# Minibinder Variants Against a Thiamine-Binding Protein Domain

Our target was the thiamine-binding protein domain-containing protein from *Nocardioides*.

Target sequence: MIVAMSISPGTADETGSVSEAVAAAVRVVKESGLPYELNSMFTNIEGEWDEVMAVVKQAVDVVTAVSPRVGLVLKADIRPGWDGQLTAKVERVERLLEG

Starting binder sequence: GLEQKLRNEIRKFIERFKRRVKAILSMRQEVIEAIKEVERLAEEGKDGGELRRKQISLIIKIALLNARIAVLITFIKVSFRKFANLIQQIANNN

Computed backbone of the complex, before any changes:
């Protein structure tokens, strides 16, 4: 499955601790060993359902450690038994653009 | 076939497991250093913004350590489920 994840802290960051926690949440994704991609709006993660959702849960938990309210947006593309789709979709489009 | 797929999945598991254990040990060391820094500031009588900022940073590092452990536990469970499924498929085809 591929998930697009966006985490928004619900509090103002007067001390910088909320920004540090959001950066740590991205670090959870990076260090999970799952294929991932960052863009301006979302963190994209590919993996098995339980693995991806555990990473999402832990990324949120890092932010809730210092923010009493957190907004979470998820969009999932669920294709049982498929893998490598995060890069294959981009590579397929790039090949079409070259030809 | 299925047997090669099982061998490939075991190889992937070993490589990912090693990376995740290494990341846990690295974060454990970061937590140890953060504890020492908080202790040093507290002993020097620092109680302003710097001590509080370091205490919050320590809380975040502990949360990161917990996250890495939880992700590893899930990875082990998912991987062993895959292995069990492949082993059953091999048995059913024999």
């Amino acid at each position: 499955m591929i998930v697009a994840m966006s985490i928004s802290p619900g509090t103002a960051d007067e001390t910088g601790s909320v920004s540090e926690a959001v950066a740590a949440a991205v670090r959870v994704v990076k260090e999970s060993g799952l294929p991932y991609e960052l863009n301006s709006m979302f963190t994209n993660i590919e993996g098995e359902w339980d693995e991806v959702m555990a990473v999402v849960k832990q990324a949120v938990d890092v932010v809730t450690a210092v923010s009493p309210r957190v907004g979470l947006v998820l969009k999932a593309d669920i294709r049982p038994g498929w893998d490598g789709q995060l890069t294959a979709k981009v590579e397929r489009v790039e090949r079409l653009l070259e030809g | 076939g299925l047997e090669q797929k099982l061998r490939n999945e075991i190889r992937k598991f070993i490589e990912r497991f090693k990376r995740r254990v290494k990341a846990i040990l690295s974060m454990r060391q970061e937590v140890i250093e953060a504890i020492k820094e908080v202790e040093r500031l507290a002993e020097e009588g620092k109680d302003g913004g710097e001590l509080r900022r370091k205490q919050i940073s320590l809380i975040i590092k502990i949360a990161l350590l917990n996250a890495r452990i939880a992700v590893l536990i899930t990875f082990i469970k998912v991987s062993f489920r895959k292995f069990a499924n492949l082993i059953q498929q091999i048995a059913n085809n024999n």

Every structure and outcome here was predicted by computer rather than measured.

## Design 1

We began with p.Ala63Ile, on the binder's second helix, where alanine rested against the target's Val62. This design underperformed the starting sequence in silico by a wide margin and was dropped. The binder could no longer be placed on the target with confidence, perhaps because a bulky, branched side chain did not fit where a methyl group had.

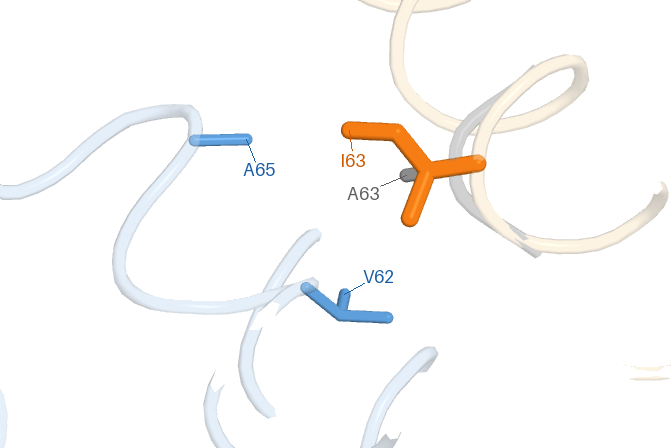
Here is p.Ala63Ile, with the old side chain in gray, the new one in orange, and target Val62 and Ala65 in blue. Each close-up shows one of several predicted models, with close polar atoms joined by dashes; only those that persist from model to model count as bonds in the text.

## Design 2

Next came p.Ile60Leu and p.Leu64Ala, both on helix 2. Ile60 had touched target Glu20, Ala21 and Val66, while Leu64 met target Ala24 and Arg27. The pair underperformed the parent sequence in silico and was set aside. Leu60 kept the same partners, but Ala64 only grazed target Val62, and binder Ser57 lost its hydrogen bond to target Glu20. Lost nonpolar surface at position 64 seemed the likelier cause, though neither mutation was tested alone.

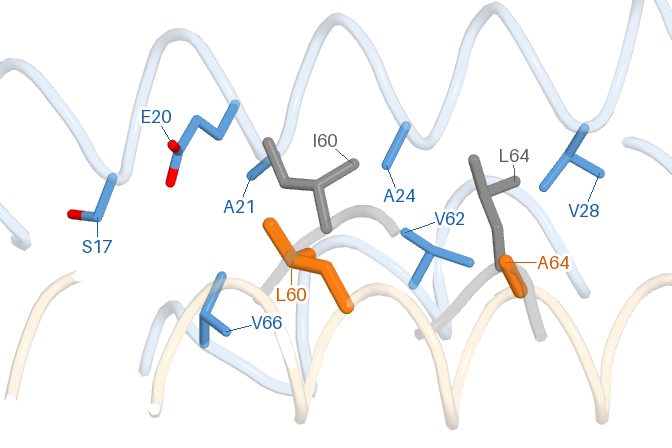
Mutations p.Ile60Leu and p.Leu64Ala appear with target residues including Glu20, Ala24, Val62 and Val66.

## Design 3

On the same helix, p.Ile60Val shortened the side chain facing target Glu20, Ala21 and Val66, and p.Asn66Arg replaced one that brushed target Gln58. In silico this was roughly a tie, so the parent sequence stayed. Val60 made only faint contacts, and binder Arg66 still just skimmed Gln58. The patch apparently tolerated a smaller branched residue.

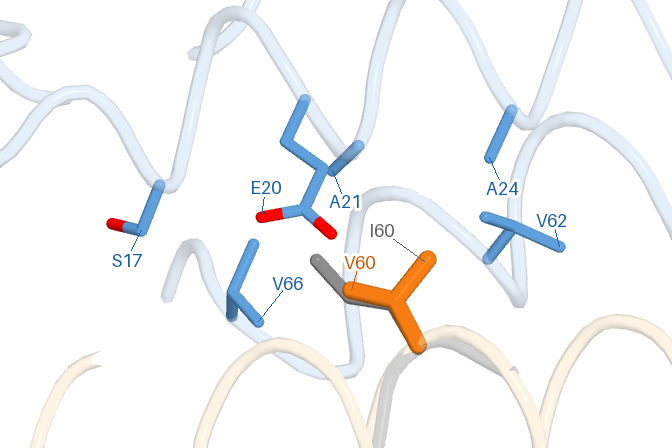
This view shows p.Ile60Val with target Glu20, Ala21, Ala24, Val62 and Val66.

## Design 4

Here p.Arg19Leu changed a helix 1 residue with no stable target partner, while p.Leu64Ile changed the helix 2 contact with target Ala24 and Arg27. The design performed much like the parent sequence in silico and was not kept. Ile64 held on to Ala24 alone, and binder Glu30 lost its salt bridge to target Arg27. A new contact between binder Ile59 and target Ala65 may have helped compensate.

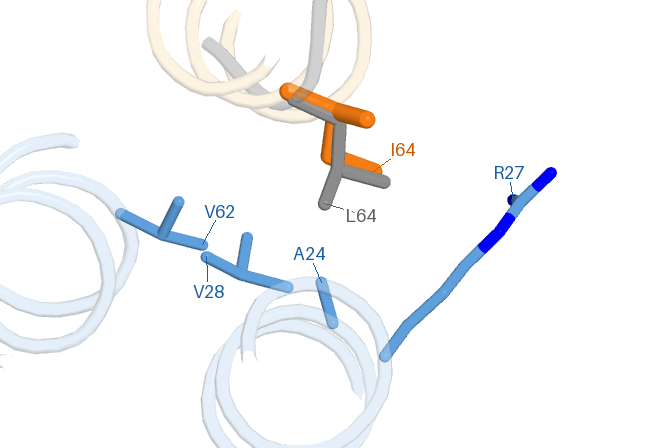
We see p.Leu64Ile beside target Ala24, Arg27, Val28 and Val62.

## Design 5

The leucine over target Ala24 and Arg27 changed again in p.Leu64Val, joined by p.Val78Ile farther along helix 2, where valine touched target Glu48 and Glu51. Together they underperformed in silico, leaving the parent sequence in place. Val64 now met target Val62, and Ile78 met target Asp50 and Glu51. Valine, like alanine, was probably too short to reach leucine's partners.

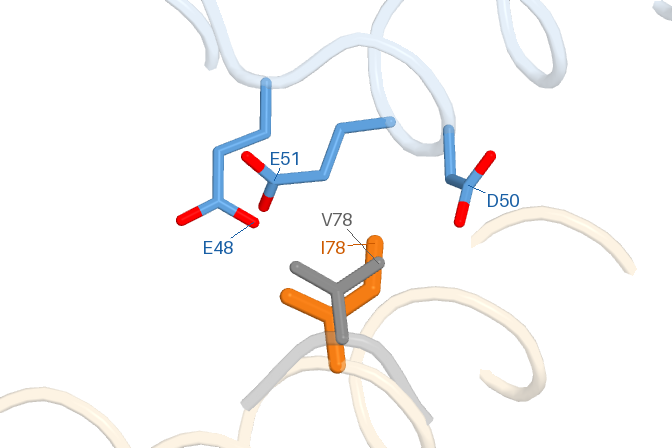
Target Glu48, Asp50 and Glu51 are drawn around p.Val78Ile.

## Design 6

Then came p.Arg20Gln on helix 1 and p.Ala70Lys on helix 2. Arg20 had hydrogen-bonded to the backbone of target Ser32, and Ala70 had lain against target Gln58. This combination outperformed the parent sequence in silico, and both mutations were carried forward.

Gln20 bonded to the backbone of target Glu31, while Lys70 stayed on Gln58. Some helix 2 packing was lost, but binder Arg16 gained a hydrogen bond to the target's Ser32 backbone, a contact with its Gly33 and a salt bridge with its Glu51. Removing one arginine may have let its neighbor a turn away settle in, although the credit could not be divided between the mutations.

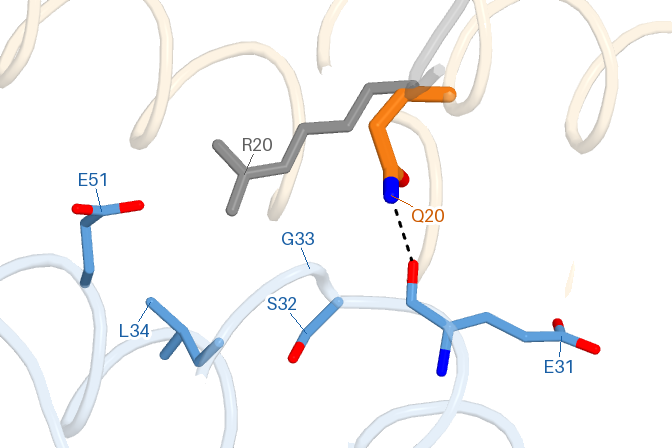
Here p.Arg20Gln appears with target Glu31, Ser32, Gly33 and Glu51.

## Design 7

In the middle of helix 2, p.Leu64Met and p.Ala67His replaced residues touching target Arg27 and Gln58, respectively. The result underperformed the new parent sequence severely in silico and was discarded. No reliable bound arrangement emerged, so there were no contacts to read. Crowding by the histidine ring was plausible, but methionine could have contributed.

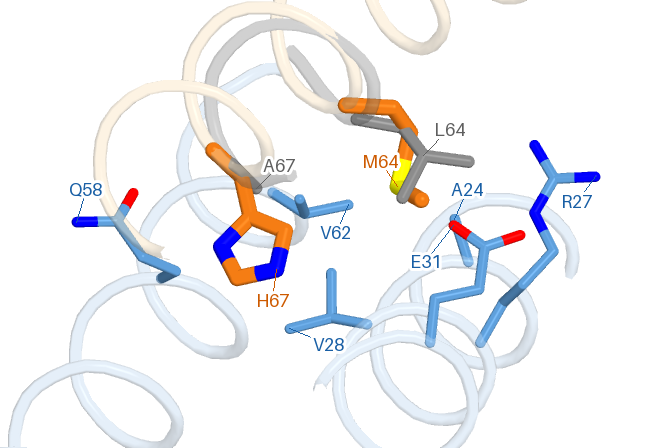
Mutations p.Leu64Met and p.Ala67His are shown with target Ala24, Arg27, Val28 and Gln58.

## Design 8

Two positive charges left helix 2 with p.Lys61Thr and p.Arg81Leu. Lys61 had lightly touched target Glu20, and Arg81 had formed a salt bridge with target Asp50. Performance in silico was about unchanged, and the parent sequence remained. Neither replacement kept a lasting contact, suggesting that the bridge contributed little, as often happens when water competes for the charges.

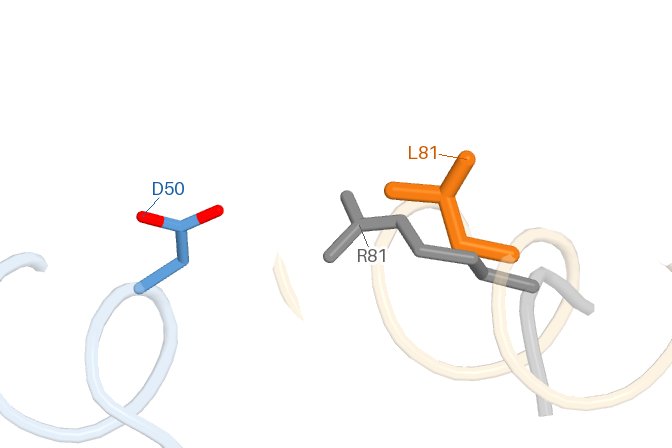
This close-up shows p.Arg81Leu and target Asp50.

## Design 9

What about p.Arg81Lys alone, which retained a positive charge at the position bridging to target Asp50? It came out about level with the parent sequence in silico and was not adopted. Lysine made no persistent contact, again implying that this salt bridge was dispensable.

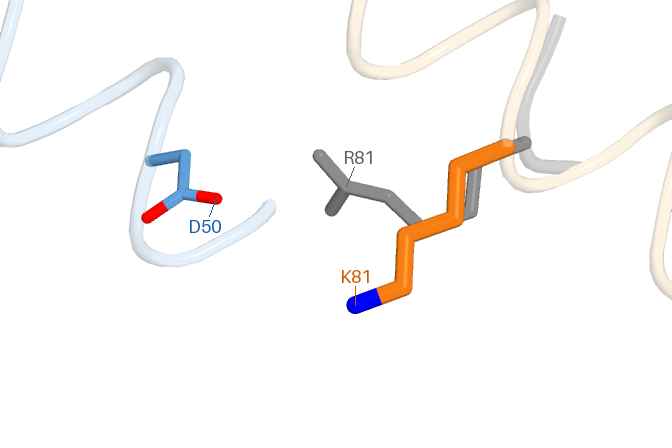
Target Asp50 is drawn with p.Arg81Lys.

## Design 10

On helix 1, p.Met27Ala trimmed a side chain that grazed target Arg27, and p.Glu43Lys reversed a charge with no regular target partner. In silico, the design outperformed the parent sequence and took its place.

Neither new residue engaged the target consistently. Elsewhere, binder Gln20 traded its bond to target Glu31 for packing against target Ser32, binder Ala23 met Glu31, and binder Arg53 bonded to the backbone of target Gly16. Losing methionine may have let helix 1 settle differently, or the added positive charge may have suited this acidic target. The contacts did not decide the matter.

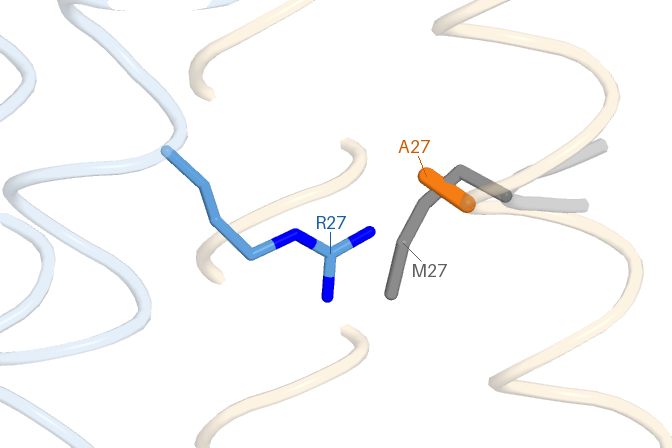
We see the binder's p.Met27Ala beside the target's Arg27.

## Design 11

Two rings arrived with p.Ala23Tyr, on helix 1 against target Glu31, and p.Ser57His, on helix 2, where serine hydrogen-bonded to target Glu20. The design roughly matched the parent sequence in silico, and neither mutation was retained. Tyr23 still touched Glu31, while His57 both bonded to Glu20 and leaned against it. Both sites seemed to have room for larger residues.

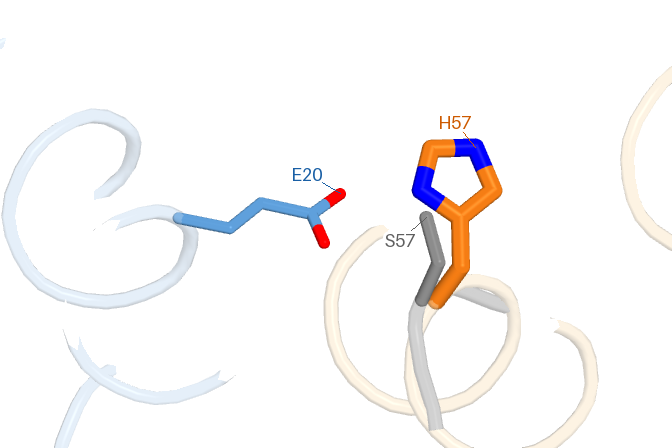
Here is p.Ser57His with target Glu20.

## Design 12

Back on helix 2 were p.Ile60Lys and p.Val71Leu. Ile60 had covered target Glu20, Ala21 and Val66, and Val71 had nestled among target Ser32, Val55 and Gln58. This design greatly underperformed the parent sequence in silico and went no further.

Lys60 formed salt bridges with target Asp13 and Glu20 but left Ala21, and Leu71 added target Ala54. Meanwhile, binder Gln20 and Ala23 lost their packing. A charge on a largely nonpolar patch, extra bulk at position 71, or both may have shifted the binder. New salt bridges were no guarantee of a better prediction.

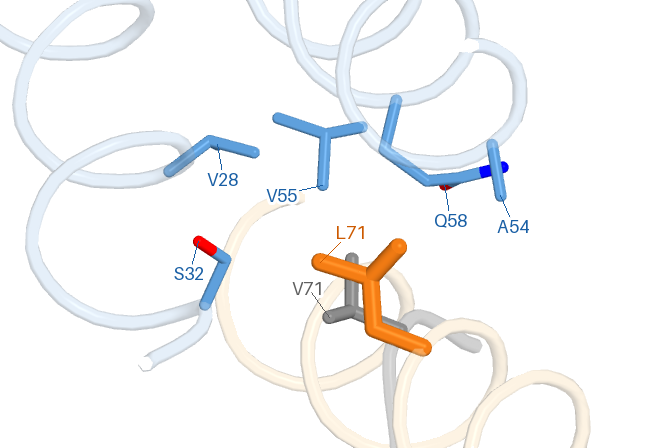
Mutation p.Val71Leu appears among target Val28, Ser32, Ala54, Val55 and Gln58.

## Design 13

With p.Lys70Ala, the helix 2 residue on target Gln58 reverted to alanine, while p.Val71Glu replaced the valine touching target Ser32, Val55 and Gln58. The pair underperformed heavily in silico, so the parent sequence stood. Ala70 still reached Gln58, but Glu71 kept only Ser32, and binder Gln20 and Ala23 lost contacts. Since earlier designs had accommodated Ala70, the likelier problem was a carboxylate facing the target's nonpolar Val55.

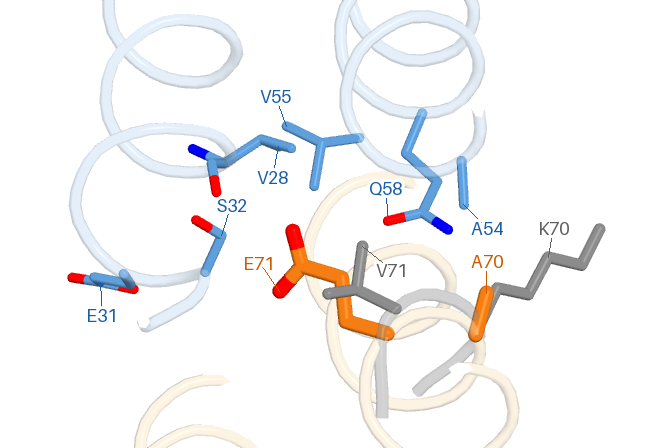
Mutations p.Lys70Ala and p.Val71Glu are drawn with target Ser32, Val55 and Gln58.

## Design 14

A single helix 2 mutation, p.Arg68Leu, replaced an arginine that lay against target Glu31, formed a salt bridge with it, and hydrogen-bonded to the backbones of target Val28 and Glu31. The design outperformed the parent sequence in silico, and leucine was carried forward.

Leu68 kept only the packing against Glu31. How could giving up polar bonds help? They may not have repaid the cost of stripping water from arginine, whose charge had also sat near target Arg27 in the starting design. Leucine could cover the surface without either burden.

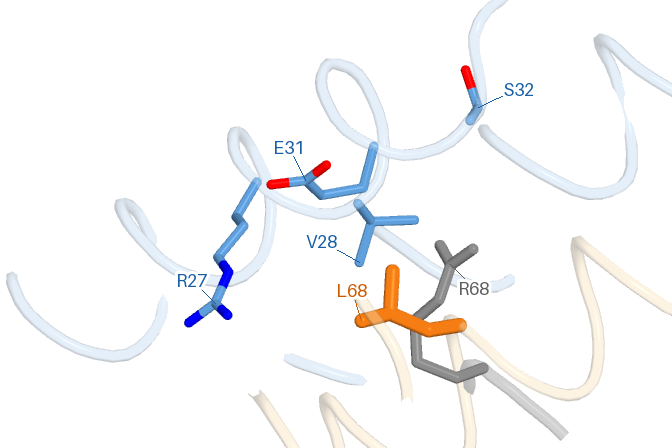
This view shows p.Arg68Leu with target Arg27, Val28, Glu31 and Ser32.

## Design 15

Toward the end of helix 2, p.Val78Ile returned alongside p.Lys82His. Both old residues had touched target Glu48, and Val78 also met target Glu51. Little separated this design from the parent sequence in silico, and it was left behind. Ile78 contacted target Asp50 and Glu51 as binder Thr74 lost them, and His82 hydrogen-bonded to Glu48. It looked like an even exchange.

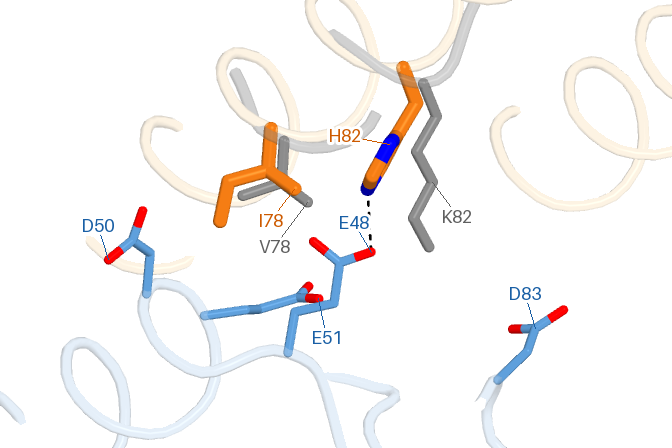
Target Glu48, Asp50, Glu51 and Asp83 accompany p.Val78Ile and p.Lys82His.

## Design 16

Early in helix 1, p.Lys5Arg replaced a lysine that formed a salt bridge with target Asp83. The outcome in silico was essentially a draw, and the parent sequence was retained. Arg5 found no stable partner, so that bridge probably mattered little.

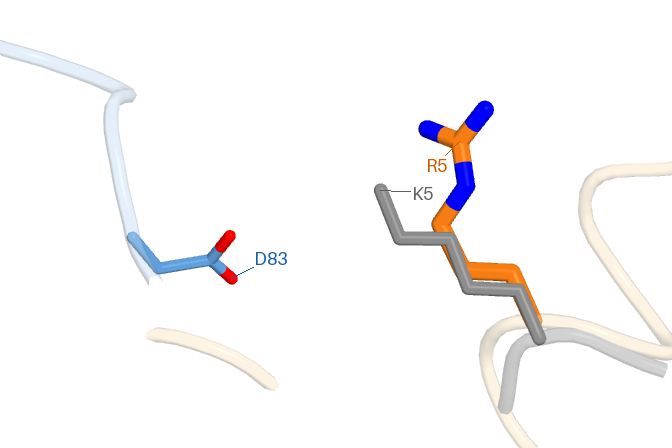
Here p.Lys5Arg is shown with target Asp83.

## Design 17

Helix 2 received p.Arg53Asn and p.Lys82Arg. Arg53 had touched target Thr15, bonded to its backbone and paired with target Glu20, while Lys82 rested on target Glu48. The design ran about even with the parent sequence in silico and was not taken up. Asn53 kept only the Thr15 packing, and Arg82 formed a salt bridge with target Glu51. Either the effects canceled or both were small.

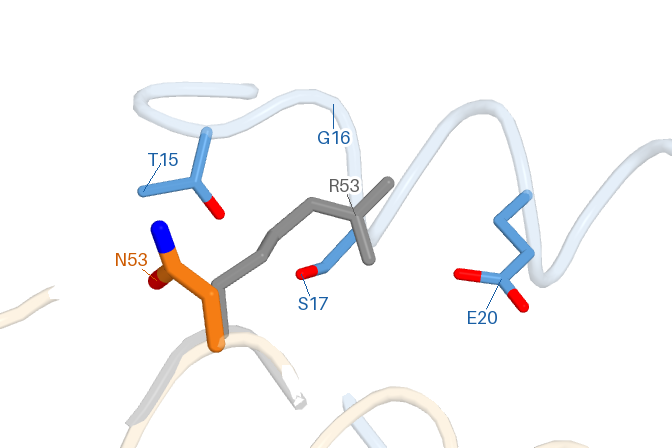
We see p.Arg53Asn with target Thr15, Gly16, Ser17 and Glu20.

## Design 18

Mutations p.Lys5Arg and p.Arg81Ala, one on each helix, altered the salt-bridge partners of target Asp83 and Asp50. In silico the design was comparable to the parent sequence, which stayed. Neither new residue held a target contact, and binder Lys82 let go of target Glu48, further suggesting that these interactions were optional.

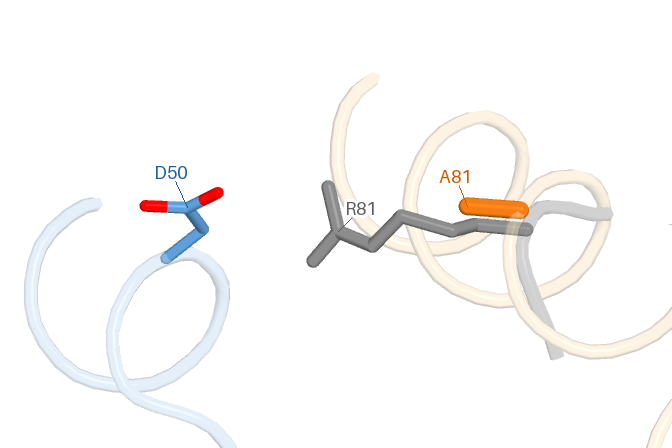
This close-up shows p.Arg81Ala with target Asp50.

## What the predictions favored

The best overall was design 14, which far outperformed the starting sequence in silico and had a confidently predicted interface. It carried p.Arg20Gln, p.Met27Ala, p.Glu43Lys, p.Arg68Leu and p.Ala70Lys.

Final binder sequence: GLEQKLRNEIRKFIERFKRQVKAILSARQEVIEAIKEVERLAKEGKDGGELRRKQISLIIKIALLNALIKVLITFIKVSFRKFANLIQQIANNN

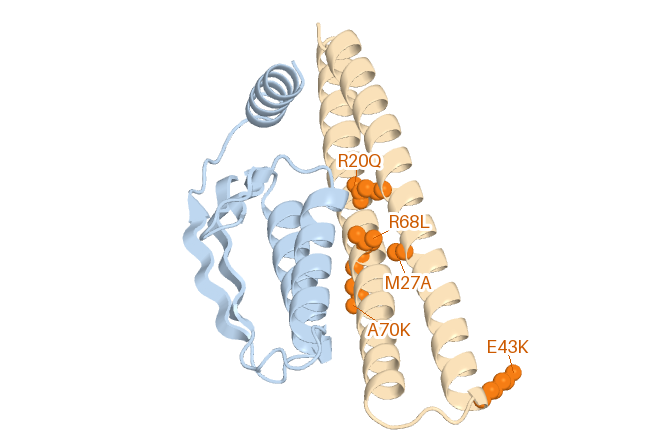
The whole final complex shows the target in pale blue and the binder in pale orange, with side chains that differ from the start as orange spheres.

The predictions favored a mostly nonpolar face on binder helix 2: Ile60 over target Ala21 and Val66, Leu64 over target Ala24, and Val71 against target Val55, extended by Thr74 and Val78. Valine was tolerated at position 60, and isoleucine at 64 and 78. Alanine suited positions 63 and 67, opposite target Val62 and Gln58. Leucine at 68 was the only gain traced to a single mutation.

Beside that face, the favored designs used polar Arg16 and Gln20 on helix 1 to hold the target's backbone around Ser32. Gln20 came paired with Lys70, and Ala27 with Lys43, so their individual value remained unknown. Salt bridges from binder positions 5 and 81 appeared expendable.

The predictions argued against bulk at binder position 63 and, less certainly because the mutations came in pairs, against a large residue at 67, a short one at 64, and a charge at 60 or 71.